Shaping a minibinder for an ABM domain protein

The surface this binder covers, on an ABM domain-containing protein from Actinomycetes, has two parts. One is a strand with backbone groups available for hydrogen bonding. Beside it lies a helical region that mixes hydrophobic and charged side chains.

Target sequence: MILARFKMKSGCKEEFLRLLQPVLEGVAKDPACACVVVHDNPEDAQEIILYEIWKGTVEEFLRVELAKPYRVEYMARMPELIVEKTVEWLAPLSEWASDLTSSEDITISGRGAGPPAEGERRGQ

Starting minibinder, 67 residues: SIRLELSPDEFLYPELYVSRYLRRDLGISSEPYRMTIRYDPEEGVAYITVRAADGRIVDFEVRPLEN

Structure prediction before any mutation:
């Protein structure tokens, strides 16, 4: 499990989120990714927080996932956009969730960047 | 602090190479751990601090190799 905090440089938050979008779309299709939630911090408007649940080891994540082609621009631009990044790799003791894929089962992590916009595509 | 020089492609994700150094050279393989990365784009350096689960703190200065 990953908890990542990004402190934005002034005026860079929108561009950071723009570059993050293709990453989110890519990881949403990645079977190694169970969950990603993108958060504002109500106490610090310059901070974005990512809560992430990944299958596999930290070494596999660092070697395989960070090298994915949809991350390249995001990773390359990050030093220009943020002051600081903090990443914690946490060992979960257990995982619990309701069924959030039905009309009454809504997961915050899936709504903004989760399942591909299937409703949009199916509406075509 | 420990100095690492990475190729430009490797510098895109210095976390991997810092993690390898911790494991292979310092014997720090415990999880969980925390990594803080501070960028200085003017100098082209990433300053990385690792807090391992065993309480060790290791600082890195990471630079892209080439021109």
């Amino acid at each position: 499990m990953i908890l990542a905090r990004f402190k934005m440089k002034s005026g860079c938050k929108e561009e950071f989120l723009r570059l993050l979008q293709p990453v989110l779309e890519g990881v949403a299709k990645d079977p190694a990714c169970a969950c990603v939630v993108v958060h504002d911090n109500p106490e610090d408007a310059q901070e974005i927080i990512l809560y992430e649940i990944w299958k596999g080891t930290v070494e596999e994540f660092l070697r395989v996932e960070l090298a994915k082609p949809y991350r390249v621009e995001y990773m390359a631009r990050m030093p220009e956009l943020i002051v600081e990044k903090t990443v914690e790799w946490l060992a979960p003791l257990s995982e619990w969730a309701s069924d959030l894929t039905s009309s009454e089962d809504i997961t915050i992590s899936g709504r903004g960047a989760g399942p591909p916009a299937e409703g949009e595509r199916r509406g075509q | 602090s420990i100095r690492l020089e990475l190729s430009p492609d490797e510098f895109l994700y210095p976390e991997l190479y810092v993690s390898r150094y911790l494991r292979r050279d310092l014997g720090i393989s415990s999880e969980p751990y925390r990594m803080t990365i501070r960028y200085d784009p003017e100098e082209g350096v990433a300053y990385i601090t690792v807090r391992a689960a065993d309480g060790r703190i290791v600082d890195f200065e990471v630079r892209p190799l080439e021109n």

The structures and effects on binding described here are a prediction model's estimates, and none has been measured.

At the start, the binder's second strand pairs with the target strand running from Val83 to Trp89. Its first two helices and their connecting loop lie against target Leu62, Arg63, Leu66, Ala67 and Ala76. Each design is made from the running best, initially this starting sequence, and every change is on the binder.

1. Met35→Val + Pro41→Leu. Met35, in the second strand, forms a backbone hydrogen bond with target Val87, while loop residue Pro41 grazes target Lys9 and Pro79. This variant's predicted affinity is lower than that of the starting design, which stays. Val35 keeps the backbone bond and Leu41 meets target Pro79 and Glu80, but the binder's helical region trades away contacts with target Leu66, Ala67 and Ala76. That rearrangement may cost more than it brings.

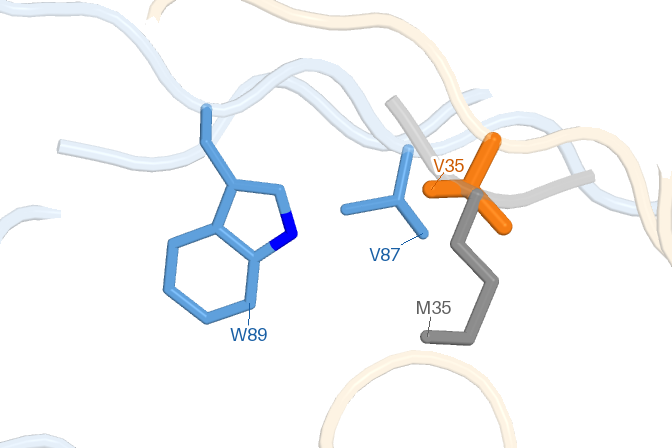
Met35→Val beside target Val87 and Trp89, with the old side chain in gray, the new one in orange and target residues in blue. These views use one predicted model apiece and draw its polar contacts as dashes; only those that persist from model to model count as bonds in the text.

2. Ile37→Trp. In the second strand, Ile37 rests against target Lys85 and pairs with its backbone. The change likely makes a looser binder than the running best and is dropped. Trp37 adds contacts with target Met78, Pro79 and Ile82, but binder Tyr39 loses both its packing against Ile82 and its backbone bond to target Val83. The bulky indole seems to crowd out its neighbor.

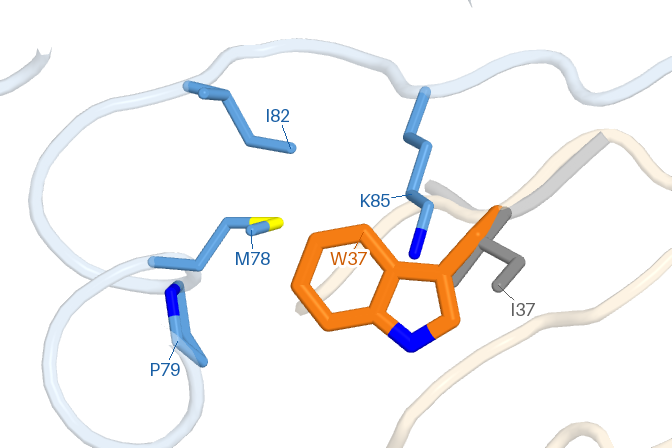
Ile37→Trp with target Met78, Pro79, Ile82 and Lys85.

3. Tyr13→Arg. From the loop between the binder's helices, Tyr13 leans on target Leu66 and Ala67. The change is expected to improve binding and is carried forward. Arg13 keeps both contacts and adds hydrogen bonds to the backbone of target Leu62 and Arg63. Arginine plausibly suits this spot because its long stem can pack while its tip donates hydrogen bonds to carbonyl oxygens.

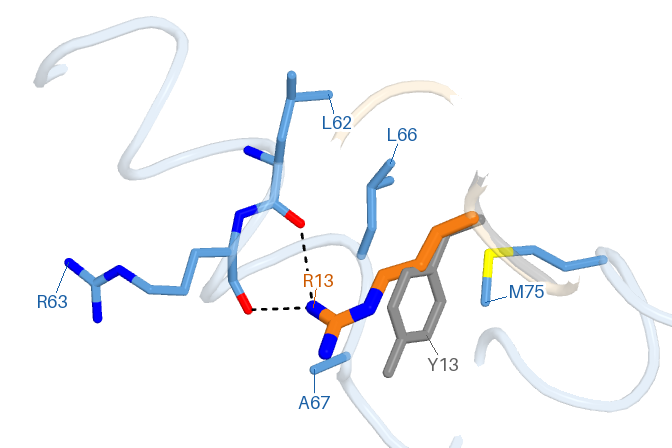
Tyr13→Arg with target Leu62, Arg63, Leu66 and Ala67.

4. Leu12→Arg + Arg23→Leu. Leu12, in the first helix, sits against target Met75 and Ala76, and Arg23, in the second, only brushes target Glu59. The pair is likely detrimental to binding, so the running best stands. Arg12 retains Ala76 but loses Met75, and Leu23 finds no lasting partner. A charge may be a poor match for this nonpolar patch, though removing a positive charge near Glu59 could also matter.

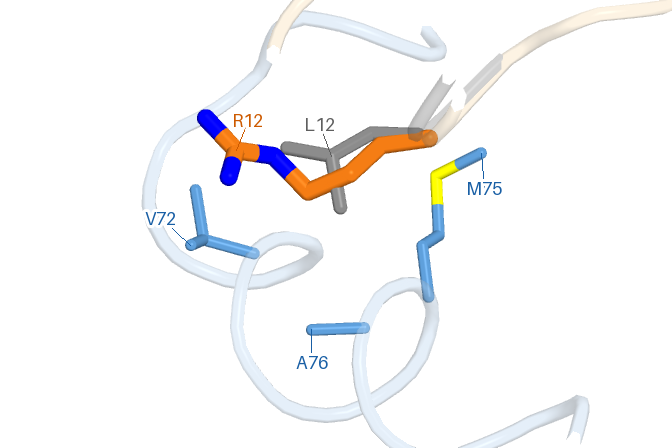
Leu12→Arg with target Val72, Met75 and Ala76.

5. Arg13→Trp + Arg34→Leu. Arg13 bonds to the backbone of target Leu62 and Arg63, while strand residue Arg34 lies over target Thr86 and forms a salt bridge with Glu88. Predicted affinity falls far below the running best, and the variant is discarded. Trp13 bonds to the backbone of target Leu66 instead, and Leu34 keeps the packing without the salt bridge. Losing the polar interactions of both arginines probably explains the large drop, though their shares cannot be separated.

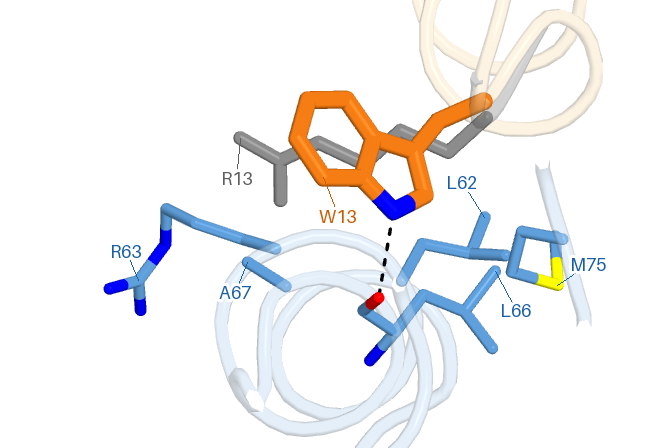
Arg13→Trp with target Leu62, Arg63, Leu66 and Ala67.

6. Ser19→Tyr + Thr36→Val. Ser19, in the second helix, hardly reaches target Leu62. Strand residue Thr36 contacts target Glu84 and hydrogen-bonds to Thr86. Together the changes likely make a tighter binder, which becomes the running best. Tyr19 spreads over target Val58, Glu59 and Leu62, and Val36 stays against Glu84. The ring's added coverage and valine's preference for strands may outweigh the lost Thr86 bond and a lost backbone bond between binder Tyr33 and target Trp89.

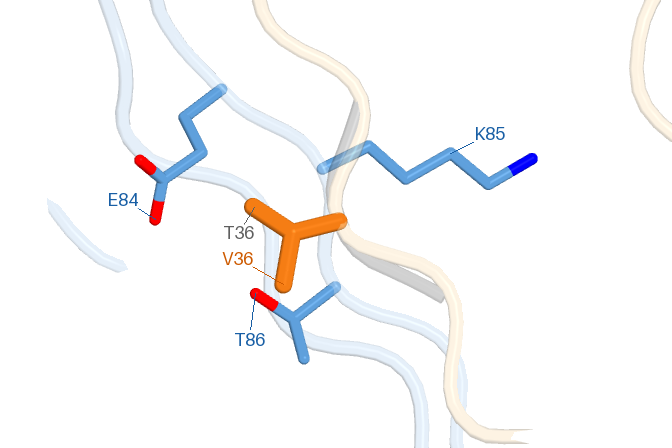
Thr36→Val with target Glu84, Lys85 and Thr86.

7. Leu16→Glu + Arg38→His. Leu16, in the second helix, nestles against target Leu62 and Arg63, and strand residue Arg38 forms a salt bridge with target Glu84. The pair is expected to weaken binding and is set aside. Glu16 keeps the packing and bonds to the Arg63 backbone, but binder Arg13 loses its hydrogen bonds, and His38 scarcely reaches Glu84. Either the disturbed Arg13 or the missing salt bridge could be responsible.

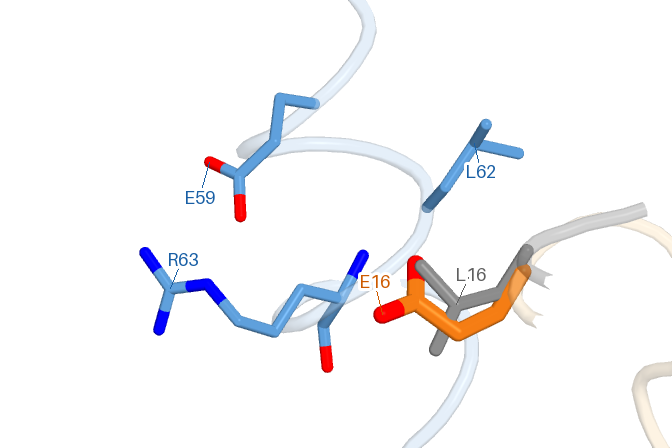
Leu16→Glu with target Glu59, Leu62 and Arg63.

8. Arg13→Asn + Glu15→Arg. Arg13 spans target Leu62, Arg63, Leu66 and Ala67, while Glu15, in the second helix, forms a salt bridge with target Lys85. The combination is likely harmful to binding and is not kept. The shorter Asn13 holds only the Leu62 hydrogen bond and the Leu66 contact. Arg15 touches target Val87 but puts a positive charge beside Lys85, presumably turning attraction into repulsion.

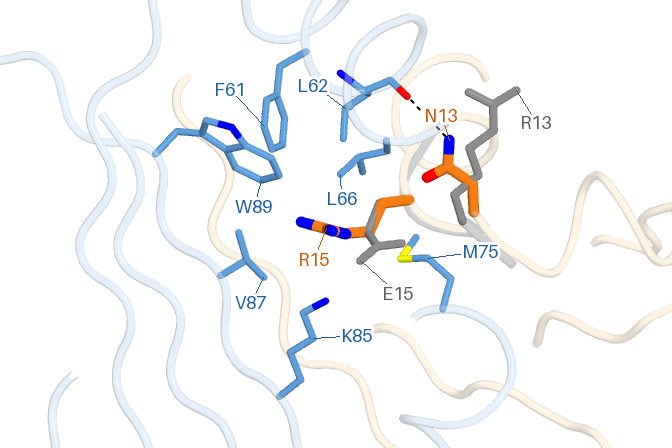
Arg13→Asn + Glu15→Arg with target residues including Leu62, Leu66, Lys85 and Val87.

9. Leu12→Met + Val36→Leu. Leu12 contacts target Met75 and Ala76, and Val36 contacts target Glu84. Modelled affinity decreases relative to the running best, so neither change stays. Both new residues keep those partners, and Met12 also reaches target Val72, so the contacts do not explain the result. Methionine's flexibility or leucine's weaker preference for strands might contribute.

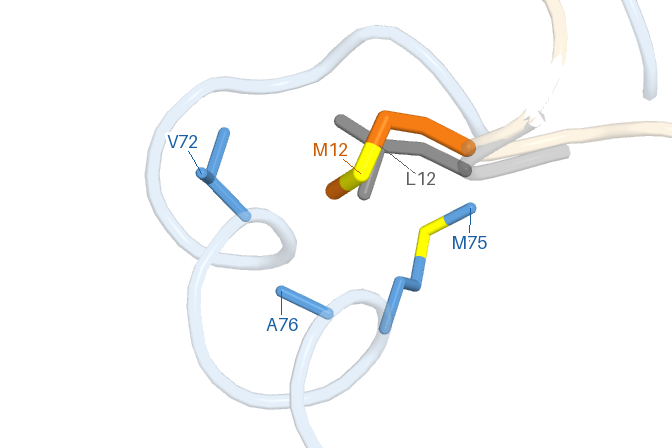
Leu12→Met with target Val72, Met75 and Ala76.

10. Arg13→Gln + Arg20→Leu. Arg13 bonds to the target backbone at Leu62 and Arg63. Arg20, in the second helix, pairs with target Glu59 but also sits near the positive Arg63. These changes likely loosen the binder and are dropped. Gln13 rests on target Leu66, Ala67 and Met75 without the hydrogen bonds, and Leu20 makes only glancing contact. Relieving the repulsion apparently fails to repay the lost polar interactions.

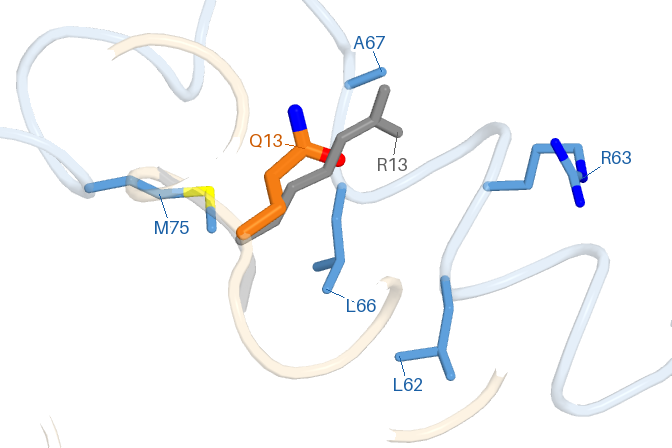
Arg13→Gln with target Leu62, Arg63, Leu66, Ala67 and Met75.

11. Glu15→Asp + Tyr33→Phe. Glu15 makes the salt bridge to target Lys85, and Tyr33, early in the second strand, skims target Val87, Glu88 and Trp89. The pair is expected to weaken binding, leaving the running best in place. Phe33 settles against target Val58 and Trp89 and restores the backbone bond to Trp89. Asp15 touches target Leu62 but makes no salt bridge, which suggests that the acid needs glutamate's length to reach Lys85.

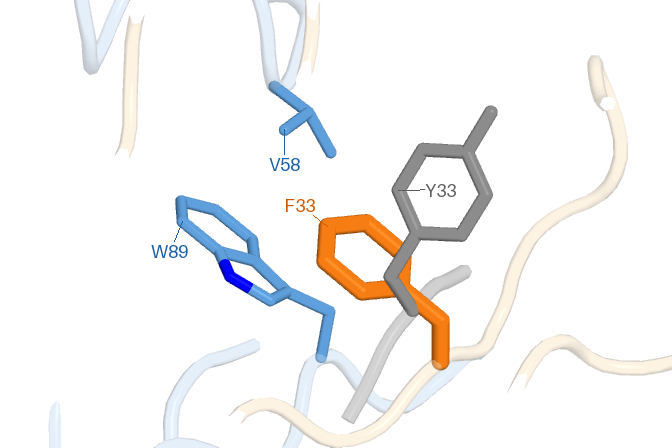
Tyr33→Phe with target Val58 and Trp89.

12. Glu31→Met + Met35→Gly. Loop residue Glu31 lightly touches target Val58, while Met35 pairs with the backbone of target Val87 and lies against Trp89. The combination is likely detrimental to binding and is discarded. Met31 contacts Val58 and Trp89, whereas Gly35 keeps only the backbone bond. Glycine removes side-chain packing and tends to destabilize strands, which may outweigh the new loop contacts.

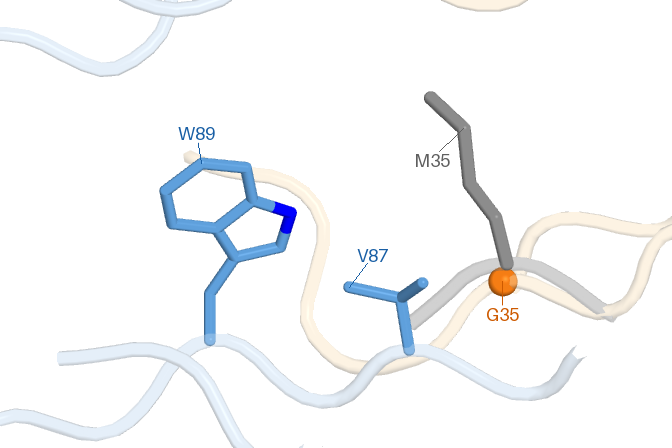
Met35→Gly with target Val87 and Trp89.

13. Arg13→Gln + Leu16→Trp. Both old residues engage target Leu62 and Arg63, Arg13 through hydrogen bonds and Leu16 through packing. Computed affinity roughly matches the running best, which is retained. Gln13 touches only target Leu66, while Trp16 keeps leucine's partners and extends to target Glu59. The larger ring may compensate for what position 13 gives up, although Trp16 is not tested alone.

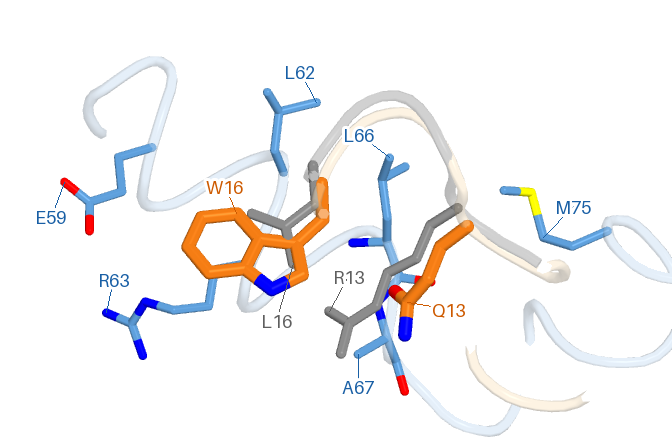
Arg13→Gln + Leu16→Trp with target residues including Glu59, Leu62, Arg63 and Leu66.

14. Phe11→Tyr + Tyr33→Arg. Phe11, in the first helix, has no stable contact with the target, and Tyr33 only grazes the target strand from Val87 to Trp89. The pair likely makes a tighter binder, and both changes are kept. Tyr11 still has no target partner. Arg33 regains the backbone bond to Trp89, while binder Pro32 picks up target Val58 and binder Arg34 picks up target Thr86. The strand may be better seated, but the Trp89 bond is an incomplete explanation, since it also returns in designs 10 to 13.

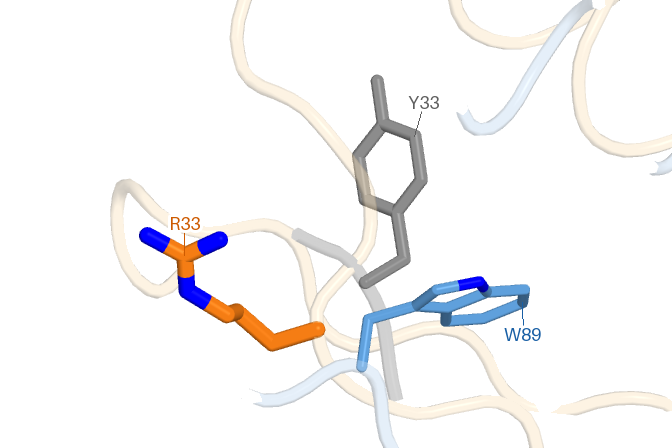
Tyr33→Arg with target Trp89.

15. Pro41→Ala + Ala52→Leu. Pro41 sits at the fringe of the interface near target Lys9 and Pro79, and Ala52, in the third strand, has no regular target partner. The changes are expected to leave binding about as it is and are not adopted. Ala41 makes the same faint contacts and Leu52 gains none, consistent with both positions being peripheral.

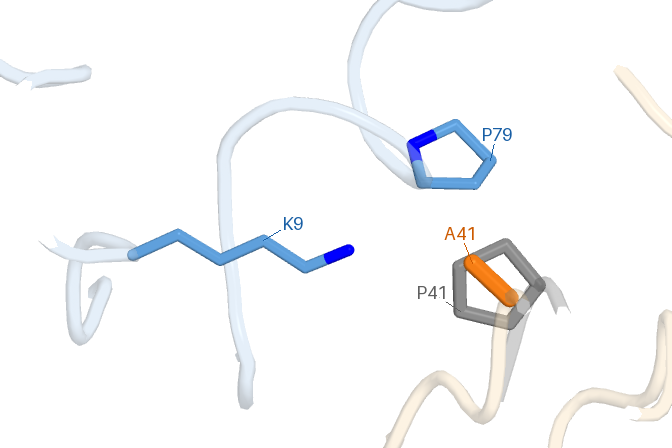
Pro41→Ala with target Lys9 and Pro79.

16. Tyr19→Leu + Glu31→Tyr. Tyr19 covers target Val58, Glu59 and Leu62, while Glu31 just reaches Val58. The pair is likely unfavorable for binding relative to the running best and is dropped. Tyr31 lies against target Val58 and Trp89, but Leu19 and binder Pro32 both lose touch with Val58. An aromatic ring may cover this patch more usefully from the helix than from the loop.

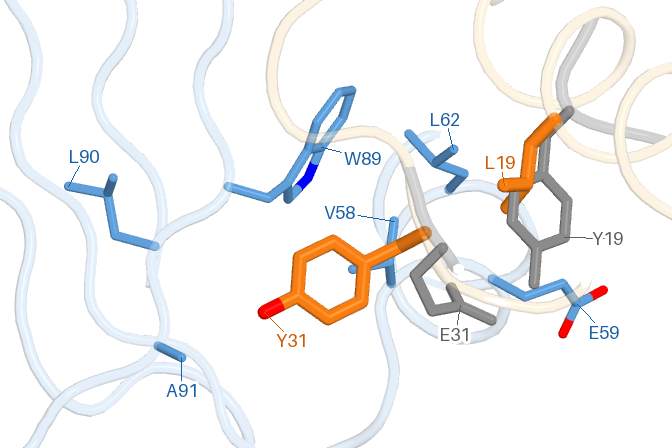
Tyr19→Leu + Glu31→Tyr with target residues including Val58, Glu59, Leu62 and Trp89.

17. Val36→Ile. In the middle of the paired strand, Val36 rests on target Glu84. This variant's predicted affinity is about level with the running best, so valine stays. Ile36 makes the same contact. Both side chains branch at the beta carbon and suit strands, and the extra carbon appears to add little.

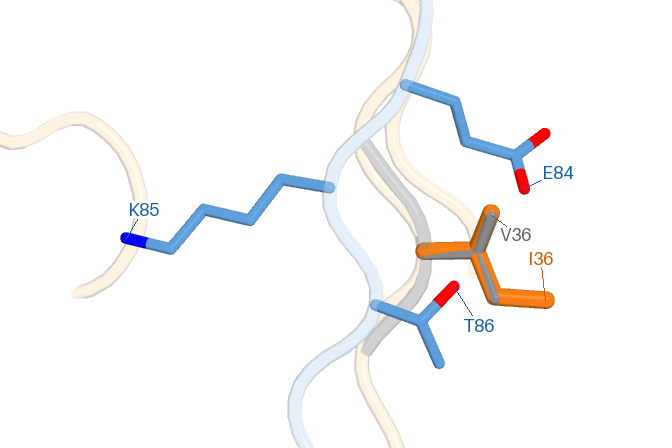
Val36→Ile with target Glu84, Lys85 and Thr86.

The best design overall is design 14, carrying Phe11→Tyr + Tyr13→Arg + Ser19→Tyr + Tyr33→Arg + Thr36→Val. It is predicted to bind far better than the start, and its interface is modelled with confidence.

Final sequence: SIRLELSPDEYLRPELYVYRYLRRDLGISSEPRRMVIRYDPEEGVAYITVRAADGRIVDFEVRPLEN

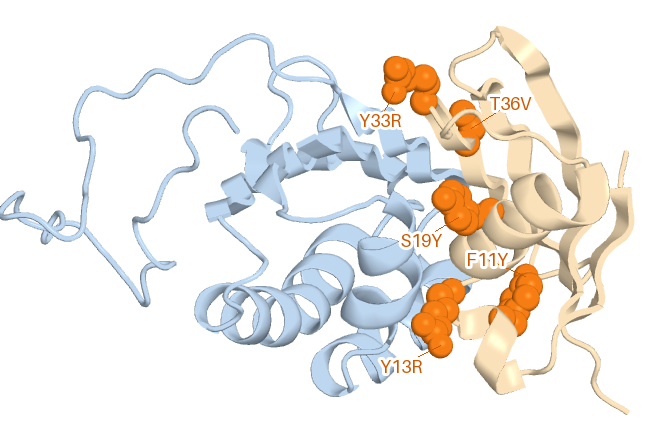
The final complex, with the target in pale blue, the binder in pale orange and side chains that differ from the start as orange spheres.

Along the target strand, the predictions favor intact backbone pairing, with binder positions 33, 35, 37 and 39 bonded to target Trp89, Val87, Lys85 and Val83, respectively. On the binder, that goes with methionine at 35 to pack against Trp89, valine or isoleucine at 36, and an isoleucine at 37 that leaves room for Tyr39. Complementary charges complete the arrangement: binder Arg34 faces target Glu88, binder Arg38 faces target Glu84, and binder Glu15 reaches target Lys85.

Over the target helices, the predictions favor leucine at binder position 12, a hydrophobic residue at 16, tyrosine at 19, and an arginine at 13 that both packs and bonds to backbone. Only Arg13 shows its predicted benefit in isolation, since Tyr19 arrives with Val36, and Arg33 with Tyr11.

The predictions argue against tryptophan at binder position 37. Less directly, because the evidence comes from paired changes, they disfavor glycine at 35, a charge at 12 or 16, a shortened or reversed charge at 15, and above all replacing the arginines at 13 and 34 together. In these models, a new contact seldom pays when it costs an existing salt bridge.